The binder covered a short stretch near the N-terminus of protein Ves from Shigella boydii serotype 18: an exposed strand and the nearby loops, offering backbone hydrogen bonds, a hydrophobic side chain and several positive charges. Variants of this 90-residue minibinder were ranked step by step, each against the current lead. All structures and effects on binding were computed, and none was tested by experiment.

Target sequence: MEYFDMRKMSVNLWRNAAGETREICTFPPAKRDFYWRASIASIAANGEFSLFPGMERIVTLLEGGEMLLESADRFNHTLKPLQPFAFAADQVVKAKLTEGQMSMDFNIMTRLDVCKAKVRIAERTFTTFGSRGGVVFVINGAWQLGDKLLTTDQGACWFDGRHTLRLLQPQGKLLFSEINWLAGHSPDQVQ

Starting binder sequence: MEEEVKLVLRLVKEFAKKAKKRFGELKVEHSQKAPGLQEILLVNSKGEILLRINIYEDDVEIFQFKYEDATEEDYRVLRKFLYYMLKELK

The two are predicted to dock like this:
């Protein structure tokens, strides 16, 4: 179990200065050649998503202005708050920001044909089913995870185990991403 | 990669000297983090990391850290240096 606070994380600055990325975790941990990765991007200018051949990306707008996502002949999609959108990361996808606004989004990438992510917004207490990977990020409210209290901009990631997220207040929202390994694949076979 | 590492070290050390009035005493730390990965850190007198530069054979990654008592202008100065450094690397 690895806890994080977005406000205390180092920031990978984009070369074009259009945005920055906070890496939450990868599997395998701390590897550039990963099977899945969770991150938060802050985007301040129109630009393109980085290419990750062989990967699927699910992007979820957390805060800020809506973004128009465009891939030439494949799709034209308006990314709305807390509504996950998935696309193959081997294509050029342009992001257009709402004028005068920046956007902050959660990203989860998985290696195609090996594992797959789901992203949900939780508004009530829940327990995971022991999926071999997961990430939580508190949007608002107070959430208990084991002996840790998580509030806005805090979260955790794990690679195994069953975990309970308990909402301590009448209202709250938490992003939950679960990683499921496809038939014939297992994290135990990773180098 | 040796040439890139030498250039980055020179530029970071020059910055540390020139920025002493703003940031106080700064230390430049260099290590081989892993095979094919060189790490250069800029650290203040309290031991806080301000910048991290990861140098690979085919890429350079730049990182900015949040640290205690830093102002927005401090962050802007650090970012300006990082992007200047990237320009010098081509």
């Amino acid at each position: 179990m690895e806890y994080f606070d977005m406000r205390k994380m180092s920031v990978n600055l984009w070369r074009n200065a259009a945005g920055e990325t906070r890496e939450i975790c990868t599997f395998p941990p701390a590897k550039r050649d990963f099977y899945w990765r969770a991150s938060i991007a802050s985007i301040a200018a129109n630009g393109e998503f980085s290419l990750f051949p062989g990967m699927e990306r699910i992007v979820t707008l957390l805060e800020g202005g809506e973004m128009l996502l465009e891939s030439a002949d494949r799709f034209n999609h308006t990314l709305k708050p807390l509504q996950p959108f998935a696309f193959a990361a081997d294509q050029v996808v342009k992001a257009k920001l709402t004028e005068g606004q920046m956007s902050m989004d959660f990203n989860i990438m998985t290696r195609l044909d090996v594992c797959k992510a789901k992203v949900r917004i939780a508004e009530r207490t829940f327990t995971t089913f022991g999926s071999r990977g997961g990430v939580v990020f508190v949007i608002n409210g107070a959430w208990q995870l084991g002996d840790k209290l998580l509030t806005t901009d805090q979260g955790a990631c794990w690679f195994d185990g069953r975990h309970t997220l308990r909402l301590l207040q009448p209202q709250g929202k938490l992003l939950f991403s679960e990683i499921n390994w496809l038939a014939g694949h297992s994290p135990d076979q990773v180098q | 990669m040796e040439e890139e590492v030498k250039l980055v070290l020179r530029l970071v050390k020059e910055f540390a000297k020139k920025a002493k009035k703003r940031f106080g005493e700064l230390k430049v730390e260099h290590s081989q983090k892993a095979p094919g990965l060189q790490e250069i850190l800029l650290v203040n007198s309290k031991g806080e990391i301000l910048l991290r530069i990861n140098i690979y054979e085919d890429d350079v990654e730049i990182f900015q850290f949040k640290y205690e008592d830093a102002t927005e202008e401090d962050y802007r100065v650090l970012r300006k240096f990082l992007y200047y450094m990237l320009k010098e690397l081509k």

In the starting model, the binder's fourth strand paired with the target strand, Ile62 and Gln64 forming backbone hydrogen bonds with target Leu13 and Val11. From its second helix, Arg79, Tyr83 and Leu86 lay over the region of target Leu13 and Arg15, while Tyr56, on its third strand, rested against target Arg32.

## Step 1: Asp59

The variant with tyrosine in place of Asp59 behaved in the model as a severely compromised binder. On the fourth strand, the aspartate had formed salt bridges with target Arg15 and Arg32, and without it no reliable pose emerged. A neutral ring probably could not replace a carboxylate between these positive charges.

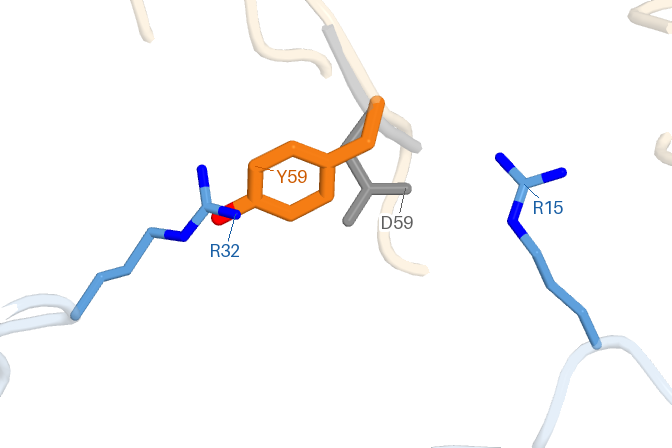
Tyrosine (orange) in place of Asp59 (gray), laid onto the lead's pose, with target Arg15 and Arg32 (blue). Only one of the repeated predictions is pictured each time, with dashes for its possible hydrogen bonds; the discussion ignores those that don't recur across predictions.

## Step 2: Tyr83

Introduced into this binder, glutamine in place of Tyr83 was a large setback for predicted binding. The helical tyrosine had lain against target Leu13, Arg15 and Ala17 and hydrogen-bonded to the backbone of target Trp14. The variant could not be placed with confidence, suggesting that a flexible amide was a poor substitute for the broad ring.

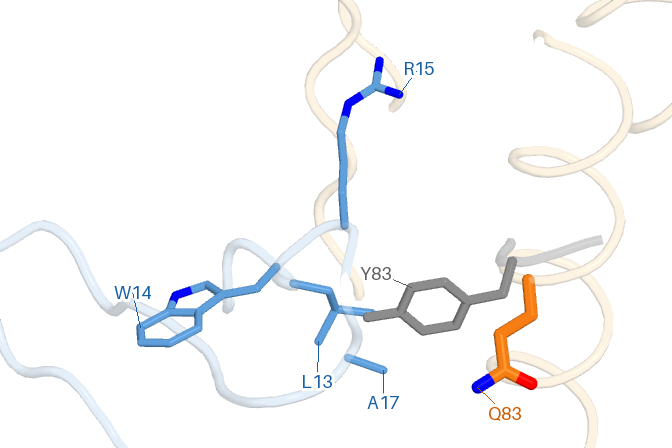
Glutamine in place of Tyr83, laid onto the lead's pose, with target Leu13, Trp14, Arg15 and Ala17.

## Step 3: Leu86 and Lys90

Grafting tyrosine in place of Leu86 and aspartate in place of Lys90 onto the current lead left its predicted grip about unchanged. Tyr86 kept the leucine's contact with target Arg15 and added packing and a backbone hydrogen bond at target Leu13. At the binder's C-terminus, where lysine had lacked a steady partner, Asp90 formed a salt bridge with target Arg15.

Elsewhere, binder Phe63 and Leu82 gained contact with target Val11 and Leu13, respectively, but binder Ile62 lost its packing against target Leu13, and binder Tyr83 its hydrogen bond to target Trp14. Gains and losses may have cancelled, and the pair was not carried forward.

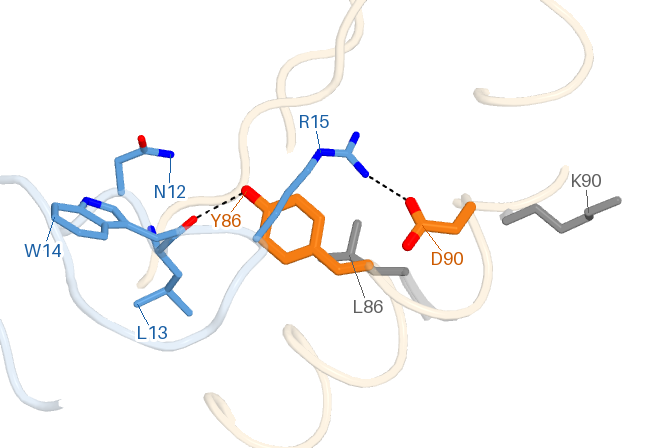
Tyrosine in place of Leu86 and aspartate in place of Lys90, with target Asn12 through Arg15.

## Step 4: Tyr83

The model suggested that serine in place of Tyr83 greatly hindered recognition of the target. No dependable complex was obtained. Serine retains a hydroxyl but was presumably too short to cover target Leu13, Arg15 and Ala17 as the ring had.

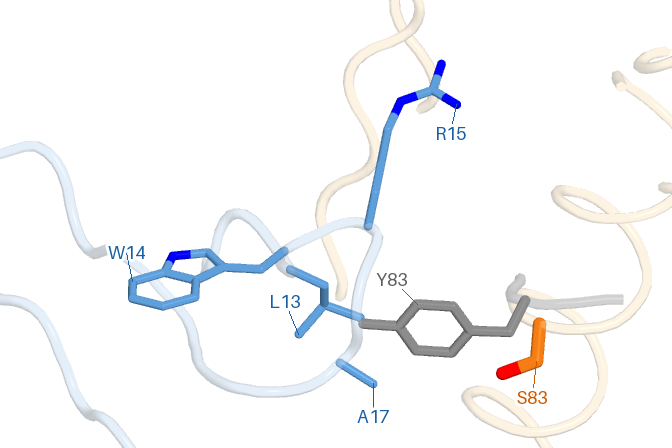
Serine in place of Tyr83, laid onto the lead's pose, with target Leu13, Trp14, Arg15 and Ala17.

## Step 5: Phe63

With leucine in place of Phe63, the design behaved as a much poorer binder in the prediction. This strand phenylalanine had rested on target Asn12, whereas the variant's position was uncertain. That modest contact did not readily explain so large a loss.

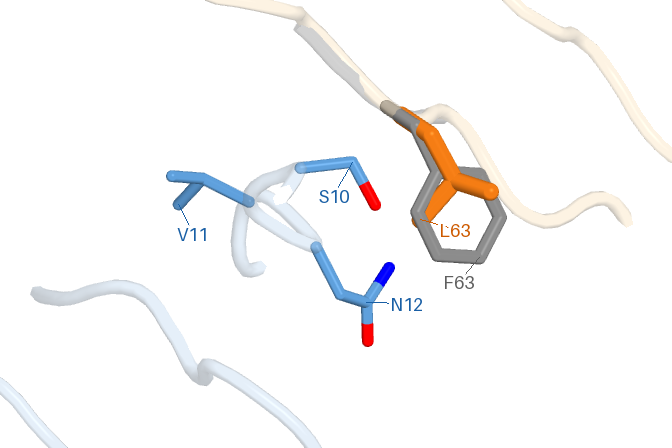
Leucine in place of Phe63, laid onto the lead's pose, with target Ser10, Val11 and Asn12.

## Step 6: Tyr83

Lysine in place of Tyr83 was a major setback for computed binding. The ring's contacts around target Leu13 and Ala17 gave way to an unreliable pose. Besides removing aromatic surface, lysine would bring a positive charge near target Arg15, although the neutral replacements had also fared badly.

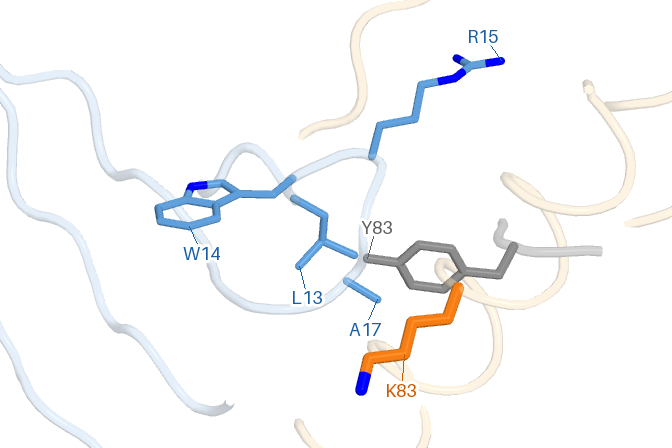
Lysine in place of Tyr83, with target Leu13, Trp14, Arg15 and Ala17.

## Step 7: Phe63 and Leu82

Putting glutamate in place of Phe63 and alanine in place of Leu82 improved the current lead's predicted grip. Where phenylalanine had leaned on target Asn12, Glu63 lay against target Ser10 and hydrogen-bonded to it, a plausible match for this polar patch. On the helix, Ala82 only grazed target Leu13, as the leucine had.

Binder Lys66 gained contact with target Lys8. Meanwhile, binder Ile62 lost its hydrogen bond to target Asn12 and its packing on target Leu13, and binder Tyr83 lost its bond to target Trp14. Neither edit was tested alone, so the credit belonged to the pair, and this variant became the current lead.

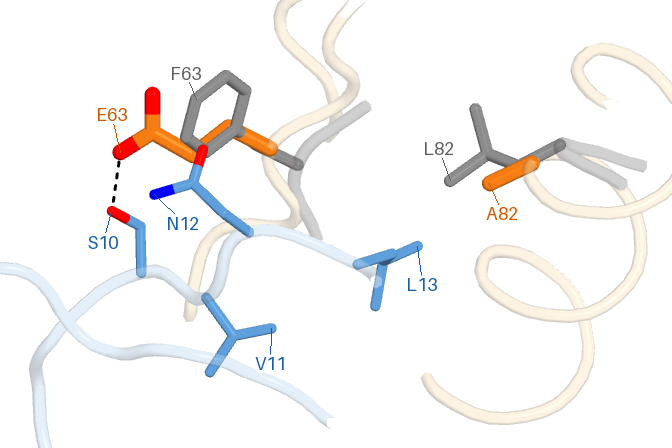
Glutamate in place of Phe63 and alanine in place of Leu82, with target Ser10 through Leu13.

## Step 8: Lys90

Modelling indicated that aspartate in place of Lys90 had little effect on recognition. The lysine had only brushed target Arg15, whereas aspartate formed a salt bridge with it. An ion pair at a chain end may barely repay its cost in lost hydration and mobility. The edit was not kept.

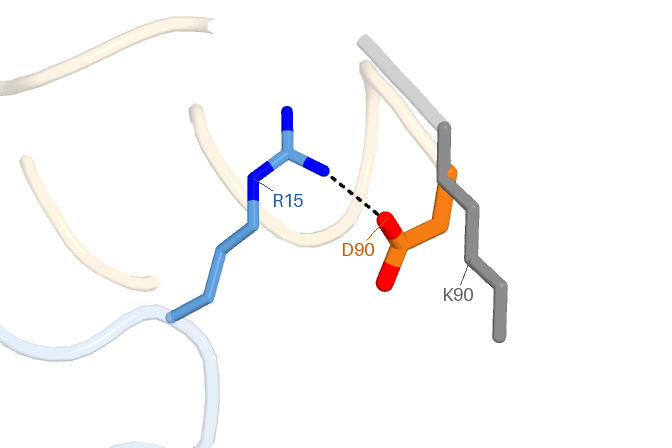
Aspartate in place of Lys90, with target Arg15.

## Step 9: Leu86

The variant carrying aspartate in place of Leu86 was predicted to be a badly compromised binder. Leucine had packed against target Arg15, and the variant had no well-defined placement. Although an acid might seem to suit arginine, this helical position appeared to need a larger, less polar surface.

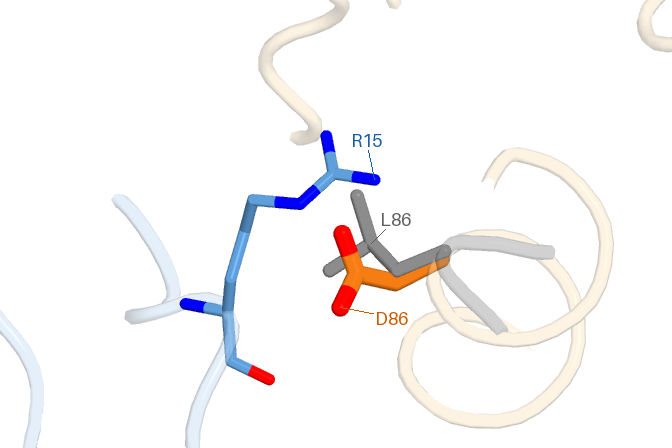
Aspartate in place of Leu86, laid onto the lead's pose, with target Arg15.

## Step 10: Ile62

In this binder, tryptophan in place of Ile62 set predicted binding back sharply. Ile62 had paired with target Leu13 backbone to backbone, and the variant yielded no trustworthy complex. Tryptophan has the same backbone groups, so its bulk may have prevented the strands from aligning.

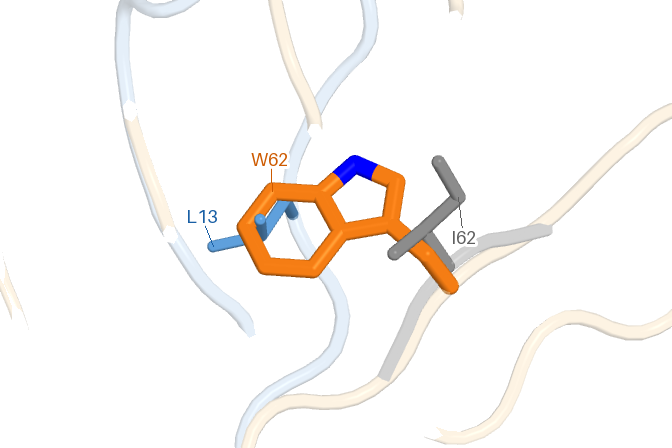
Tryptophan in place of Ile62, laid onto the lead's pose, with target Leu13.

## Step 11: Tyr56 and Phe65

Grafting tryptophan in place of Tyr56 and alanine in place of Phe65 onto the current lead greatly loosened its modelled grip. The original rings, on neighbouring strands, had met target Arg32 and Ser10, respectively, and the new pose was doubtful. Crowding at the first site, lost packing at the second, or both could have been responsible.

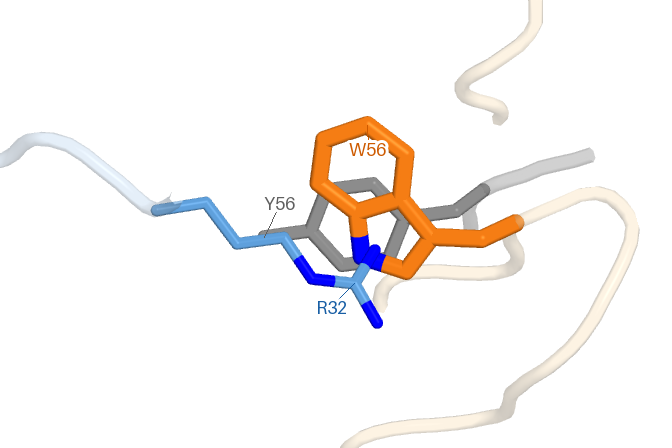
Tryptophan in place of Tyr56, with target Arg32.

## Step 12: Ile62 and Arg79

The model suggested that phenylalanine in place of Ile62, with tyrosine in place of Arg79, strongly hindered recognition. Both original residues had engaged target Leu13, one through strand pairing and the other by packing from the helix. The variant could not be positioned reliably. The added rings may have crowded that site, but their effects were not separated.

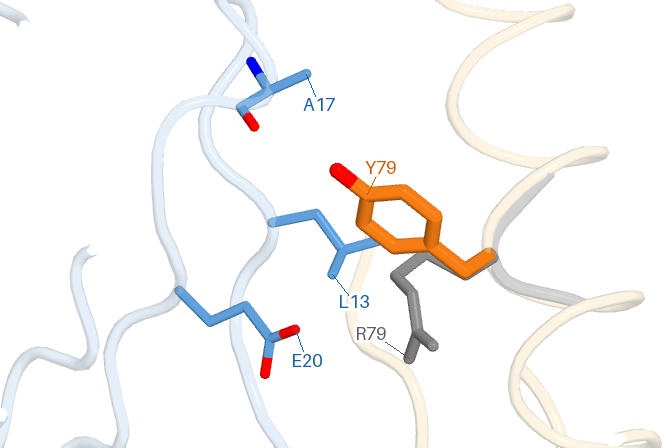
Tyrosine in place of Arg79, laid onto the lead's pose, with target Leu13, Ala17 and Glu20.

## Step 13: Asp58 and Gln64

With lysine in place of Asp58 and leucine in place of Gln64, the variant behaved as a far weaker binder in the model. The loop aspartate had formed a salt bridge with target Arg32, and Gln64 had paired with the backbone of target Val11. No convincing pose remained. Charge reversal was a plausible cause, though the leucine could also have contributed.

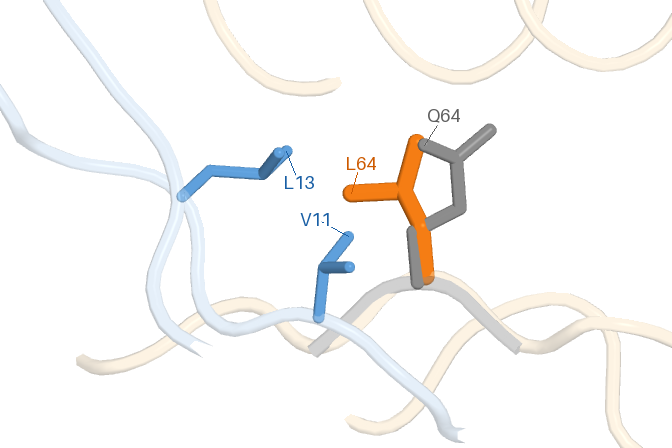
Leucine in place of Gln64, laid onto the lead's pose, with target Val11 and Leu13.

## Step 14: Glu63 and Arg79

Introduced together, arginine in place of Glu63 and glutamate in place of Arg79 were a severe setback for predicted binding. Glu63 had hydrogen-bonded to target Ser10, and Arg79 had lain against target Leu13; the variant's arrangement was unresolved. Arginine might have been unwelcome on this basic surface, or glutamate too short to preserve the helix's packing.

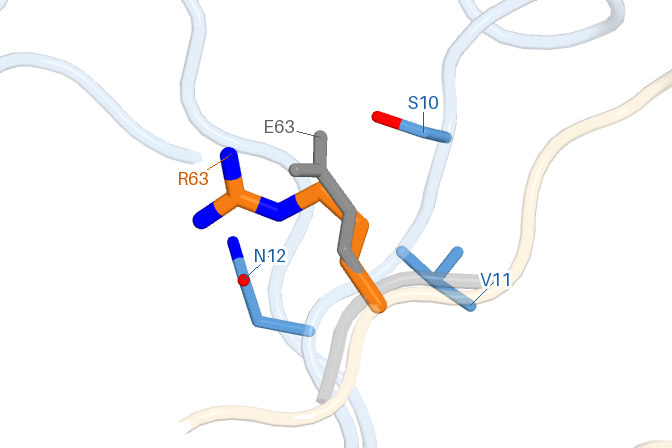
Arginine in place of Glu63, laid onto the lead's pose, with target Ser10, Val11 and Asn12.

## Step 15: Tyr56 and Arg79

Putting glutamate in place of Tyr56 and phenylalanine in place of Arg79 made the current lead's computed grip much looser. The replaced residues had packed against target Arg32 and Leu13, respectively. An acid near arginine and a hydrophobic ring near leucine looked complementary, yet no credible complex resulted. Shape may have mattered more at one or both sites.

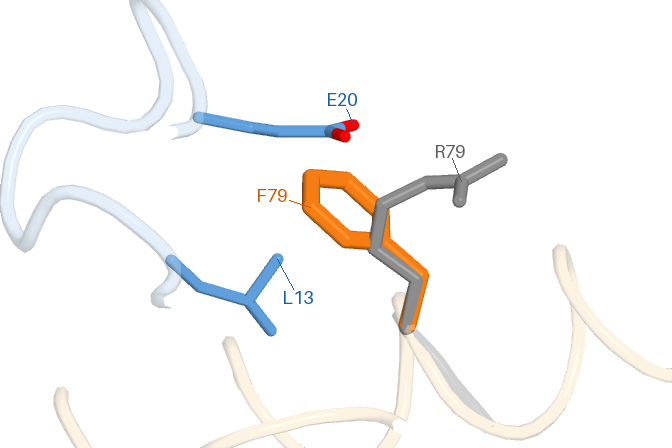
Phenylalanine in place of Arg79, laid onto the lead's pose, with target Leu13 and Glu20.

## Step 16: Lys66

According to the model, glutamine in place of Lys66 hindered recognition. The loop lysine had packed against target Lys8, despite lying near the like charge of target Arg22. Glutamine made only glancing contact with target Arg7, Lys8, Met9 and Arg22, so the lost packing apparently outweighed any relief from repulsion.

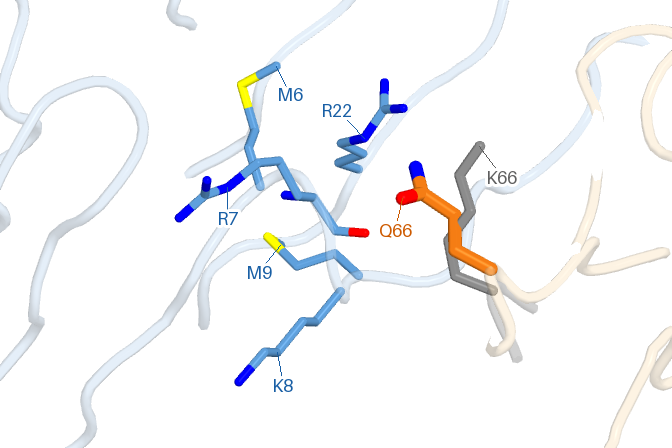
Glutamine in place of Lys66, with target Met6 through Met9 and Arg22.

## Step 17: Leu86

The variant with tyrosine in place of Leu86 behaved as a greatly improved binder in the prediction and became the current lead. Leucine had rested on target Arg15; tyrosine kept that contact, extended over target Leu13 and hydrogen-bonded to its backbone. A broad ring with a polar tip probably suited this site because it could both pack and reach the main chain.

The same edit had brought no net gain in step 3, where it accompanied Asp90 and the binder still had Phe63 and Leu82. Its value therefore seemed to depend on context, although the comparisons did not establish which difference mattered.

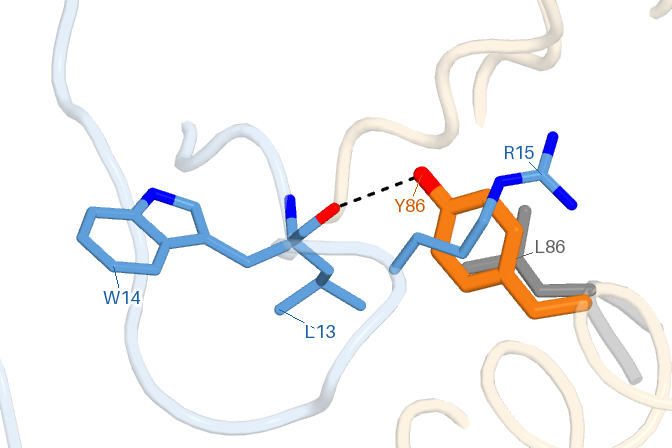
Tyrosine in place of Leu86, with target Leu13, Trp14 and Arg15.

## The resulting design and the target's preferences

The best design overall carried glutamate in place of Phe63, alanine in place of Leu82 and tyrosine in place of Leu86. It ranked far above the start in predicted binding, and its interface was modelled with confidence.

Final binder sequence: MEEEVKLVLRLVKEFAKKAKKRFGELKVEHSQKAPGLQEILLVNSKGEILLRINIYEDDVEIEQFKYEDATEEDYRVLRKFAYYMYKELK

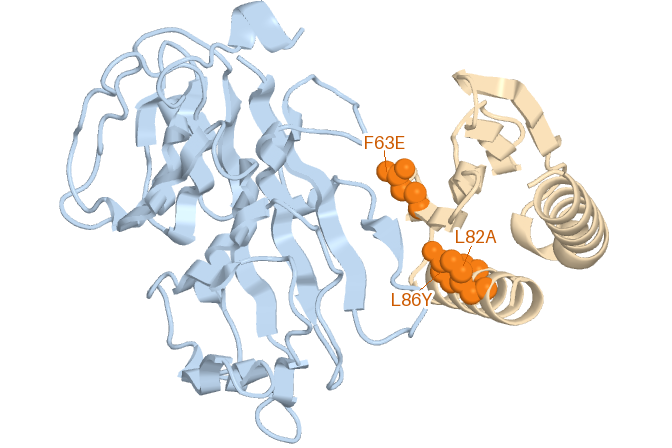
The final complex, with the target in pale blue, the binder in pale orange and the side chains that differ from the start as orange spheres.

The predictions favoured a binder that paired a strand with target Val11 and Leu13, through the backbones of Gln64 and Ile62, and covered the adjoining surface from a helix. On that helix they favoured tyrosine at both 83 and 86, together spanning target Leu13, Arg15 and Ala17. Glutamate at binder position 63, facing target Ser10 and Asn12, was favoured in combination with alanine at 82. Around this centre, the best model retained the acids Asp58 and Asp59 opposite target Arg32 and Arg15, the rings of Tyr56 and Phe65 against target Arg32 and Ser10, and the long side chains of Lys66 and Arg79 against target Lys8 and Leu13.

Among single edits to the binder, the predictions argued against tyrosine at 59, tryptophan at 62, leucine at 63, glutamine at 66, aspartate at 86 and every non-aromatic residue tried at 83. Replacements at 56, 58, 64, 65 and 79 were disfavoured only in pairs, leaving their individual requirements less certain. An extra salt bridge from the binder's terminus offered no predicted advantage, whereas aromatic packing joined to a hydrogen bond with the target's backbone accompanied the largest predicted gain.